# Fitting a nanobody to pyridoxamine 5-phosphate oxidase

A tryptophan, with its broad double ring, sits in a loop of pyridoxamine 5-phosphate oxidase from Actinomycetes. It belongs to a largely helical site where aromatic and other nonpolar side chains mix with charged ones, and that site is our nanobody's target. All structures and changes in binding described here come from computer modelling, and none is measured.

Target sequence: MALTLQERQEFLAQPHIGALAVAVGSDRAPLNVPIWYQYSPGGELWVTTGAESRKVRALEGAGRFSLMVQTVEPRVRYVTAEGAVLRIEPATEAMLHEMAARYLPADKVEPYLKFAESLGPQVAVFMRPEQWLSADMGAA

Starting nanobody: QVQLQESGGGLVQAGGSLRLSCVASGRSVSSDLMVWFRQAPGKERKFVAAILGRVPAYAESVKGRFTISRDNAKNTVHLQMNSLKPEDTAVYYCHSYNLLSLEDYWGKGTQVTVSS

This is the structural model for those sequences.
């Protein structure tokens, strides 16, 4: 069964691991990689990644991406959100902290952020969901 | 399940060196963020060093003195501690964290005591 819009937005707002998909050419399968993301219902979705990464080059070239999230417990569900890239900006320290705190327990945030400093400049890539796919396939 | 076992702690004089090891079992930790923490008596646990893939990061207080490394064939992470100071005295904990599954595991710790 498909989820309602409210249910899709609420599910996406939880810190699931996303599967980012972005086109890289007509004769290649999309780039498809796991990623952390932030989202609030009705708002923009954003991801952070290295400024010089394959992900950013693909996002700039395609101008669109999709992100799928899922659970297998207590219910088997997925939601995919797709939309145009709205902007790519340098990631602020506050944004990187917000993302880490979303996914990590408090005592892991500092070690992760210190590691992230060593990865070089980060950008935030923003999208507003335009198209949705979803299913609730029942209790696990 | 991952189990982590630290070793290599002990008593050393200031200016000395120790090498800590953290051996993981249960699954490969080669894709995990591996972290060394330390906790002095009555204090909060503090970050010391981390490694993901081959990229290390360090707390400012240990930069230049400590080196983190990993041996994926032995499923082991090391902390080489040089130029030790009494303020390095603590229980040192190994920690594994998988950034995709969000599972984490702690070792039981190894005591490092640096005498003046």
């Amino acid at each position: 069964m498909a989820l309602t819009l409210q249910e899709r937005q609420e599910f996406l707002a939880q810190p699931h691991i996303g599967a980012l998909a972005v086109a890289v050419g007509s004769d290649r399968a999309p780039l498809n990689v796991p990623i952390w993301y932030q989202y609030s219902p009705g708002g923009e979705l954003w991801v952070t990644t290295g400024a010089e990464s394959r992900k950013v080059r693909a996002l700039e070239g395609a101008g669109r991406f999709s992100l799928m999230v899922q659970t297998v417990e207590p219910r088997v569900r997925y939601v995919t959100a797709e939309g145009a890239v709205l902007r790519i900006e340098p990631a602020t320290e506050a944004m990187l902290h917000e993302m880490a705190a979303r996914y990590l327990p408090a005592d892991k945030v500092e070690p992760y952020l210190k590691f992230a400093e060593s990865l070089g400049p980060q950008v935030a890539v923003f999208m507003r969901p335009e198209q949705w796919l979803s299913a609730d396939m029942g209790a696990a | 399940q991952v189990q982590l076992q630290e070793s290599g702690g002990g008593l050393v004089q200031a200016g000395g060196s120790l090498r800590l090891s953290c051996v993981a079992s249960g699954r490969s930790v080669s894709s995990d963020l591996m972290v060394w923490f330390r906790q002095a008596p009555g204090k909060e646990r503090k970050f010391v060093a981390a490694i993901l893939g081959r990229v290390p990061a360090y707390a400012e207080s240990v930069k230049g003195r400590f080196t983190i490394s990993r041996d994926n064939a032995k499923n082991t992470v090391h902390l080489q501690m040089n130029s030790l100071k009494p303020e390095d005295t603590a229980v040192y904990y190994c920690h594994s964290y998988n950034l995709l599954s969000l599972e984490d595991y702690w070792g039981k710790g190894t005591q490092v005591t640096v005498s003046s």

Numbering is sequential along each chain, with no antibody scheme applied. Each design is built from and compared with the reference, the best design so far, beginning with the starting nanobody.

## V35→D, L100→P and D104→F

What happens when a charge moves from CDR3 to CDR1 and a proline joins in? Binder V35 rests against target P111, L100 touches target P34, and D104 forms a salt bridge with target K108.

Prediction: The modelled interaction gets weaker. No reliable pose emerges, but removing a salt bridge and placing a carboxylate beside a nonpolar proline are both plausible costs.

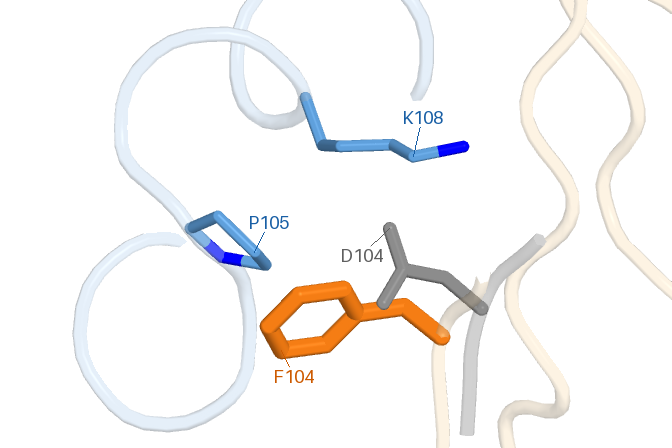
D104→F near target P105 and K108, with the old side chain gray, the new one orange and target residues blue. In every panel, a dashed line is a polar contact in that particular model; only those that persist from model to model count as bonds in the text.

## A57→P

Can CDR2 take a proline? Binder A57 lies against K114 and F115 on the target helix.

Prediction: Predicted affinity falls, and the binder's placement is uncertain. Proline restricts the backbone and removes its amide hydrogen, which may not suit this position.

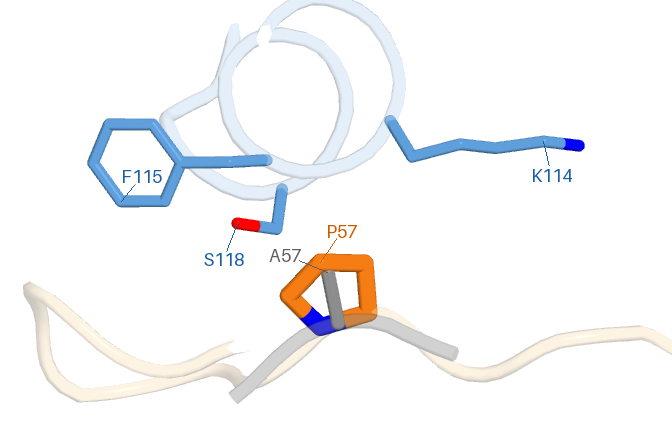
A57→P beside target K114, F115 and S118.

## L33→I and L102→W

How do two different hydrophobic shapes fare? Binder L33, in CDR1, touches target Y112, while L102, in CDR3, meets target I17 and Y103.

Prediction: This design underperforms in silico and has no dependable pose. Isoleucine's branching near the backbone or tryptophan's bulk could be responsible.

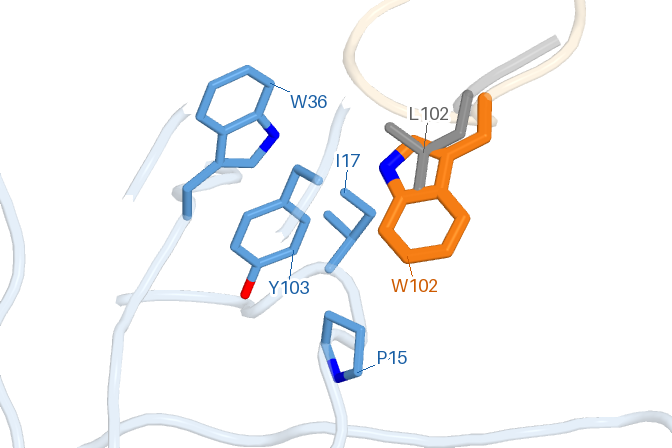
L102→W among target P15, I17, W36 and Y103.

## A57→I

Is there room for more than a methyl group where binder A57 meets target K114 and F115?

Prediction: Predicted affinity is about unchanged, so the reference stays. With the pose unresolved, we cannot say how the larger side chain fits.

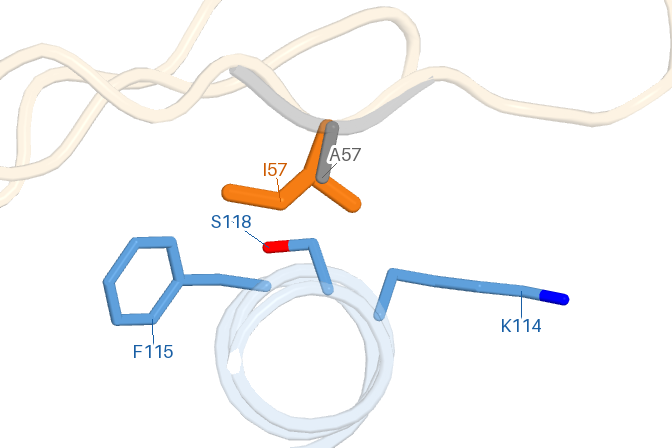
A57→I near target K114, F115 and S118, with the variant laid onto the earlier pose.

## V35→P, V55→G and Y97→K

What follows from changing all three CDRs? Binder V35 contacts target P111, and V55 contacts target F115. Binder Y97 lies against target L104, P105 and K108 and hydrogen-bonds to the backbone of target Y103.

Prediction: The modelled interaction weakens, with no trustworthy structure to inspect. Proline may distort a strand, glycine gives up nonpolar surface, and the new lysine may be repelled by target K108.

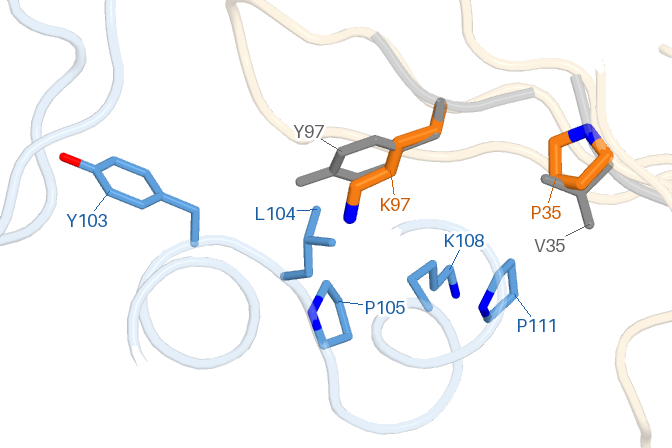
Y97→K and V35→P near target Y103, L104, P105, K108 and P111, overlaid on the earlier pose.

## L99→T

Can a smaller, polar residue serve in CDR3? Binder L99 nestles against target W36 and Y112, and its backbone hydrogen-bonds to W36.

Prediction: Predicted affinity drops. The new contacts are uncertain, but threonine probably covers the aromatic rings less well than leucine does.

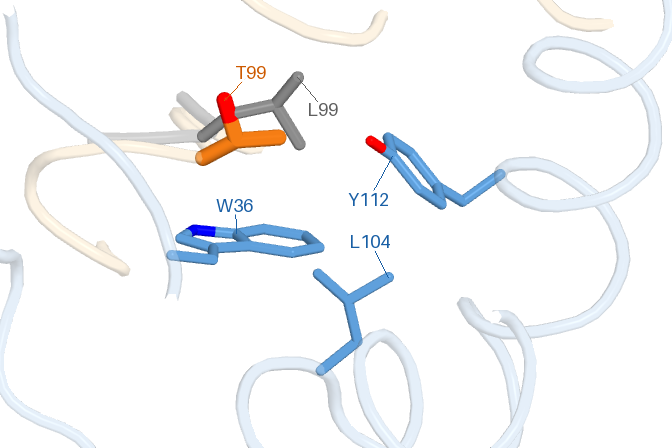
L99→T beside target W36, L104 and Y112.

## A57→L, L99→S and D104→N

What if CDR2 gains bulk while CDR3 loses bulk and charge? Binder A57 touches target K114 and F115, L99 meets target W36 and Y112, and D104 pairs with target K108.

Prediction: The combination underperforms in silico, without a settled pose. Serine may repeat threonine's shortfall at 99, and asparagine cannot form a salt bridge, though neither effect is isolated.

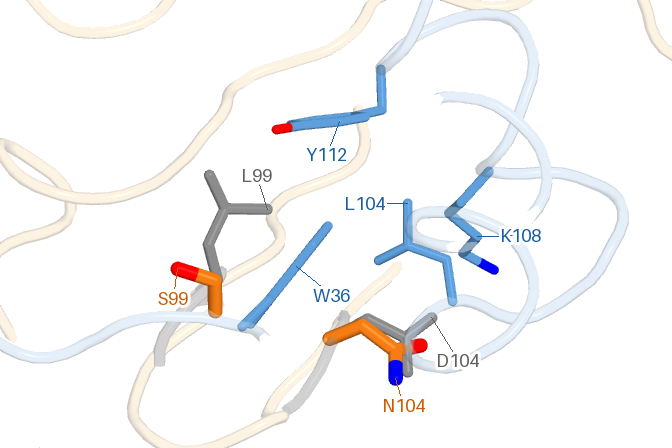
L99→S and D104→N near target W36, L104, K108 and Y112, overlaid on the earlier pose.

## L33→D, P56→L and Y97→R

How does the site respond to two new charges and a looser CDR2? Binder L33 contacts target Y112, P56 grazes target S118, and Y97 sits along target Y103, L104, P105 and K108.

Prediction: The modelled interaction gets weaker, and the pose remains in doubt. Aspartate may be costly to bury against a ring, while arginine, like lysine earlier, would bring positive charge toward target K108.

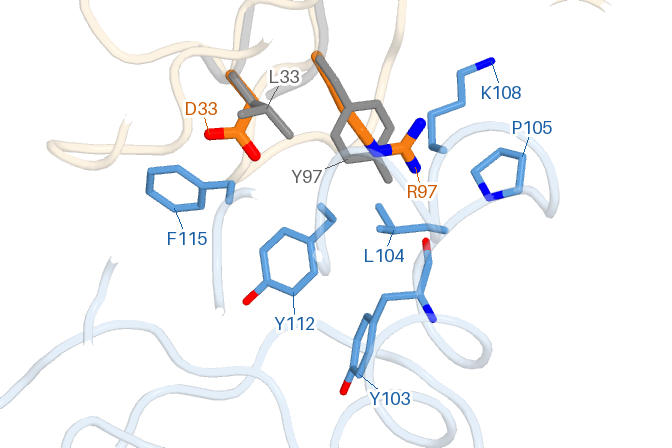
Y97→R and L33→D near target Y103, L104, P105, K108, Y112 and F115, overlaid on the earlier pose.

## V29→I and Y97→F

Does the tyrosine's hydroxyl matter? Binder Y97 hydrogen-bonds to the target Y103 backbone, while V29, in CDR1, has no lasting target contact.

Prediction: The design performs about as well as the reference in silico and is not carried forward. Binder F97 loses the hydrogen bond but still touches target L104, P105 and K108, and I29 remains off the interface. The bond therefore seems dispensable.

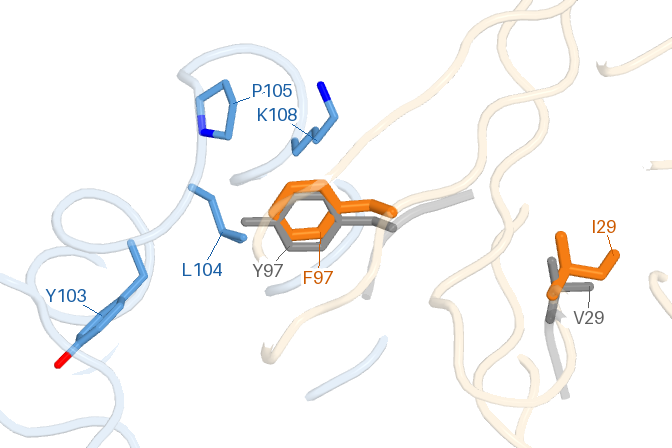
Y97→F and V29→I, with target Y103, L104, P105 and K108.

## L33→F

What does an aromatic ring do in CDR1, where binder L33 touches target Y112?

Prediction: Predicted affinity rises sharply, and this design becomes the reference. Binder F33 keeps Y112 and also reaches target P111 and F115. Its broad, flat face probably fills the space among these rings better than leucine can.

Elsewhere, binder F37 meets target K108, and binder E60 forms a salt bridge with target K114, although binder K63 brings a like charge close to K114. Binder D104 loses its contact and salt bridge with K108.

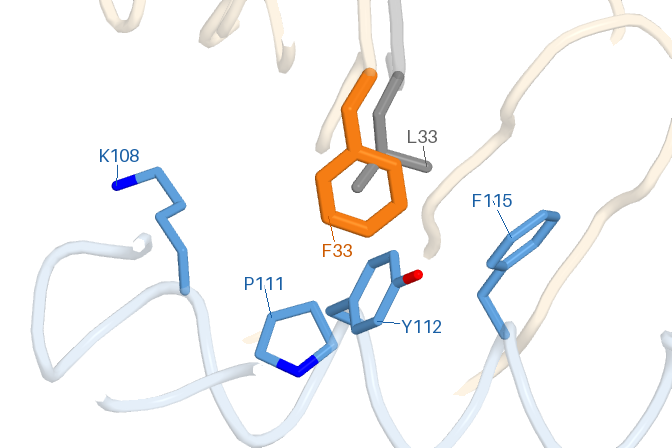
L33→F among target K108, P111, Y112 and F115.

## V35→I, R54→T and L102→F

What comes of enlarging two nonpolar residues and removing a charge? Binder V35 touches target P111, L102 now touches target I17, and R54, in CDR2, makes no consistent contact.

Prediction: The modelled interaction gets stronger, making this the new reference. Binder I35 and F102 keep the same partners, and T54 stays clear of the target. Binder Y97 gains contact with target K108 but loses its hydrogen bond, and L100 reaches target I17. The F37 contact with K108 disappears, as does the close approach of K63 to K114.

Fuller nonpolar packing and less charge repulsion may both help, but no single substitution can be credited.

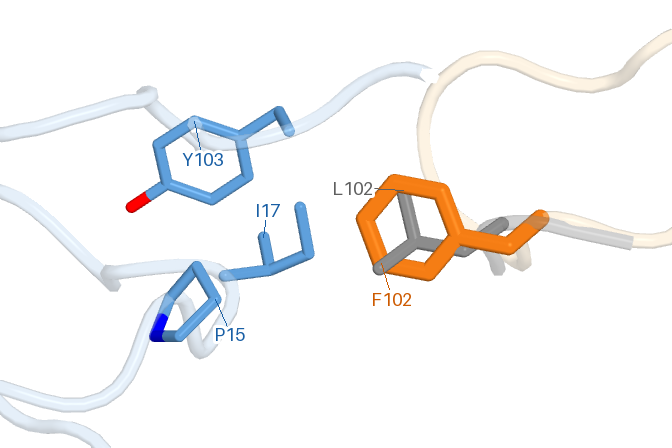
L102→F near target P15, I17 and Y103.

## A57→Q

Would a longer, polar side chain suit the spot where binder A57 meets target K114 and F115?

Prediction: Predicted affinity falls steeply. Binder Q57 touches target P111 instead, and the interface shifts: binder F33 loses target F115, I35 loses P111 and F47 loses E110. Binder F33 and I35 now meet target K108, and L52 meets Y112.

Since isoleucine was roughly neutral on an earlier reference, size alone is an unlikely explanation. Glutamine's polar amide may be unwelcome beside F115.

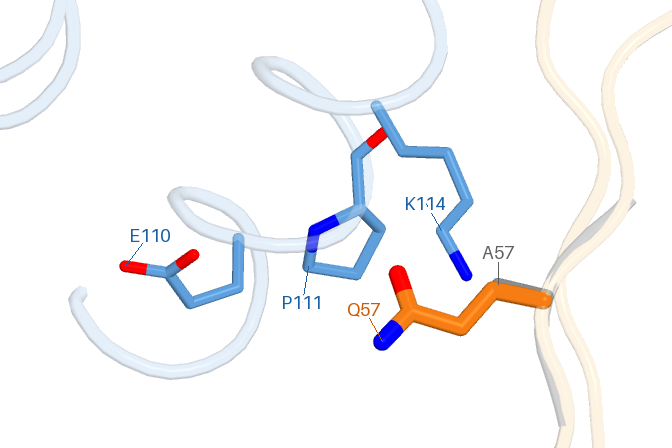
A57→Q near target E110, P111 and K114, with the old binder laid onto the new pose.

## L52→T, V55→I and Y58→T

Can CDR2 be reshaped around target F115? Binder L52 and V55 both lie against that ring, while Y58 only brushes target K114.

Prediction: The design underperforms in silico. Binder T52 and I55 still touch F115, and T58 still skims K114, but binder F33 loses F115. That lost contact may explain the decline, though we cannot tell which substitution causes it.

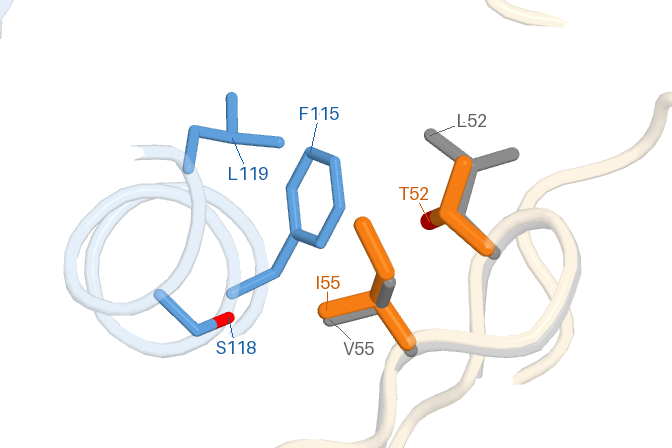
V55→I and L52→T near target F115, S118 and L119.

## S31→D

Does a negative charge matter at binder S31, a CDR1 residue with no regular target contact?

Prediction: The modelled interaction holds about steady, and the reference is kept. Binder D31 finds no partner either, which probably explains the lack of effect.

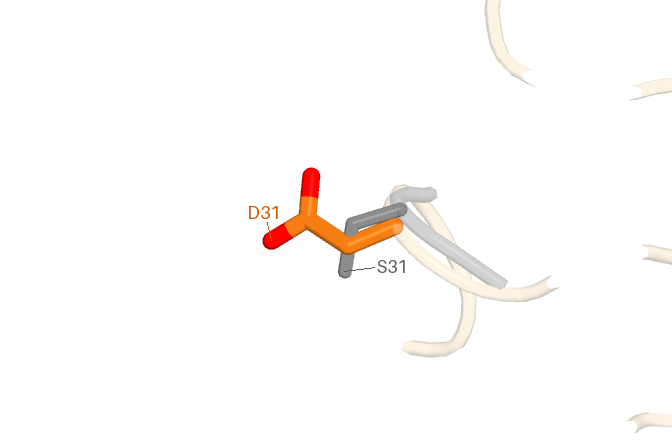
S31→D, with no target residue close enough to be drawn.

## H95→N and Y97→L

What happens when two CDR3 rings give way to smaller side chains? Binder H95 touches and hydrogen-bonds to target K108, while Y97 lies against target L104, P105 and K108.

Prediction: This design outperforms the reference in silico and replaces it. Binder N95 only grazes K108, and L97 retains just K108 of its former partners. Meanwhile, binder I35 and F37 gain contact with K108, and F102 reaches target L104. The smaller pair may let its neighbors settle closer, though their separate effects are unknown.

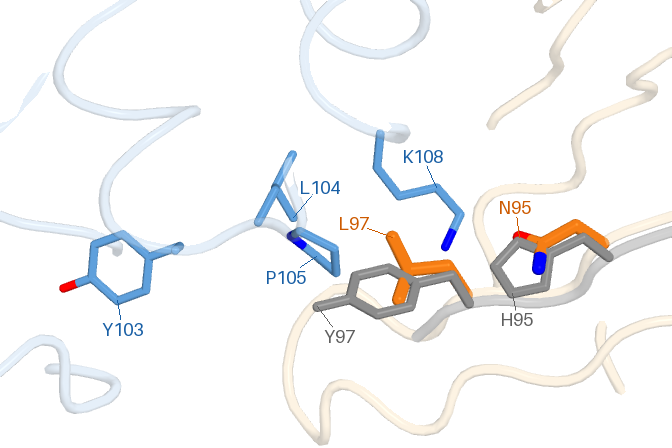
Y97→L and H95→N beside target Y103, L104, P105 and K108.

## The resulting nanobody

The best design overall carries L33→F, V35→I, R54→T, H95→N, Y97→L and L102→F. Its predicted affinity is far higher than that of the starting nanobody, and its interface is modelled with confidence.

Final sequence: QVQLQESGGGLVQAGGSLRLSCVASGRSVSSDFMIWFRQAPGKERKFVAAILGTVPAYAESVKGRFTISRDNAKNTVHLQMNSLKPEDTAVYYCNSLNLLSFEDYWGKGTQVTVSS

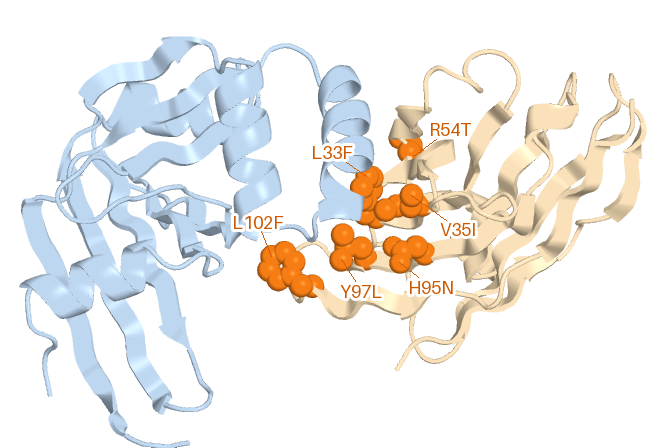
The final complex, with the target pale blue, the binder pale orange and side chains that differ from the start as orange spheres.

## What this target wants from a binder

Above all, the predictions favor nonpolar cover for the target's P111, Y112 and F115. Phenylalanine at binder position 33 spans this patch and is the only substitution shown to bring a large predicted gain by itself. Binder I35, F47, L52, V55 and A57 complete the packing along the helix, and the P56 backbone hydrogen-bonds to target S118.

In CDR3, the predictions favor leucine at 99 against target W36 and Y112, with a backbone hydrogen bond to W36. Binder L100 and F102 cover the nonpolar surface around target I17.

The target's lysines accept both packing and opposite charges. In the final model, binder I35, F37 and L97 lie against K108, D104 again forms a salt bridge with it, and E60 pairs with K114. Position 97 appears to need neither a hydroxyl nor, when paired with N95, a ring.

The clearest things to avoid are proline or glutamine at 57 and threonine at 99. Aspartate at 33 or 35, proline at 35, positive charge at 97 and tryptophan at 102 also look unfavorable, although each was tried only alongside other substitutions.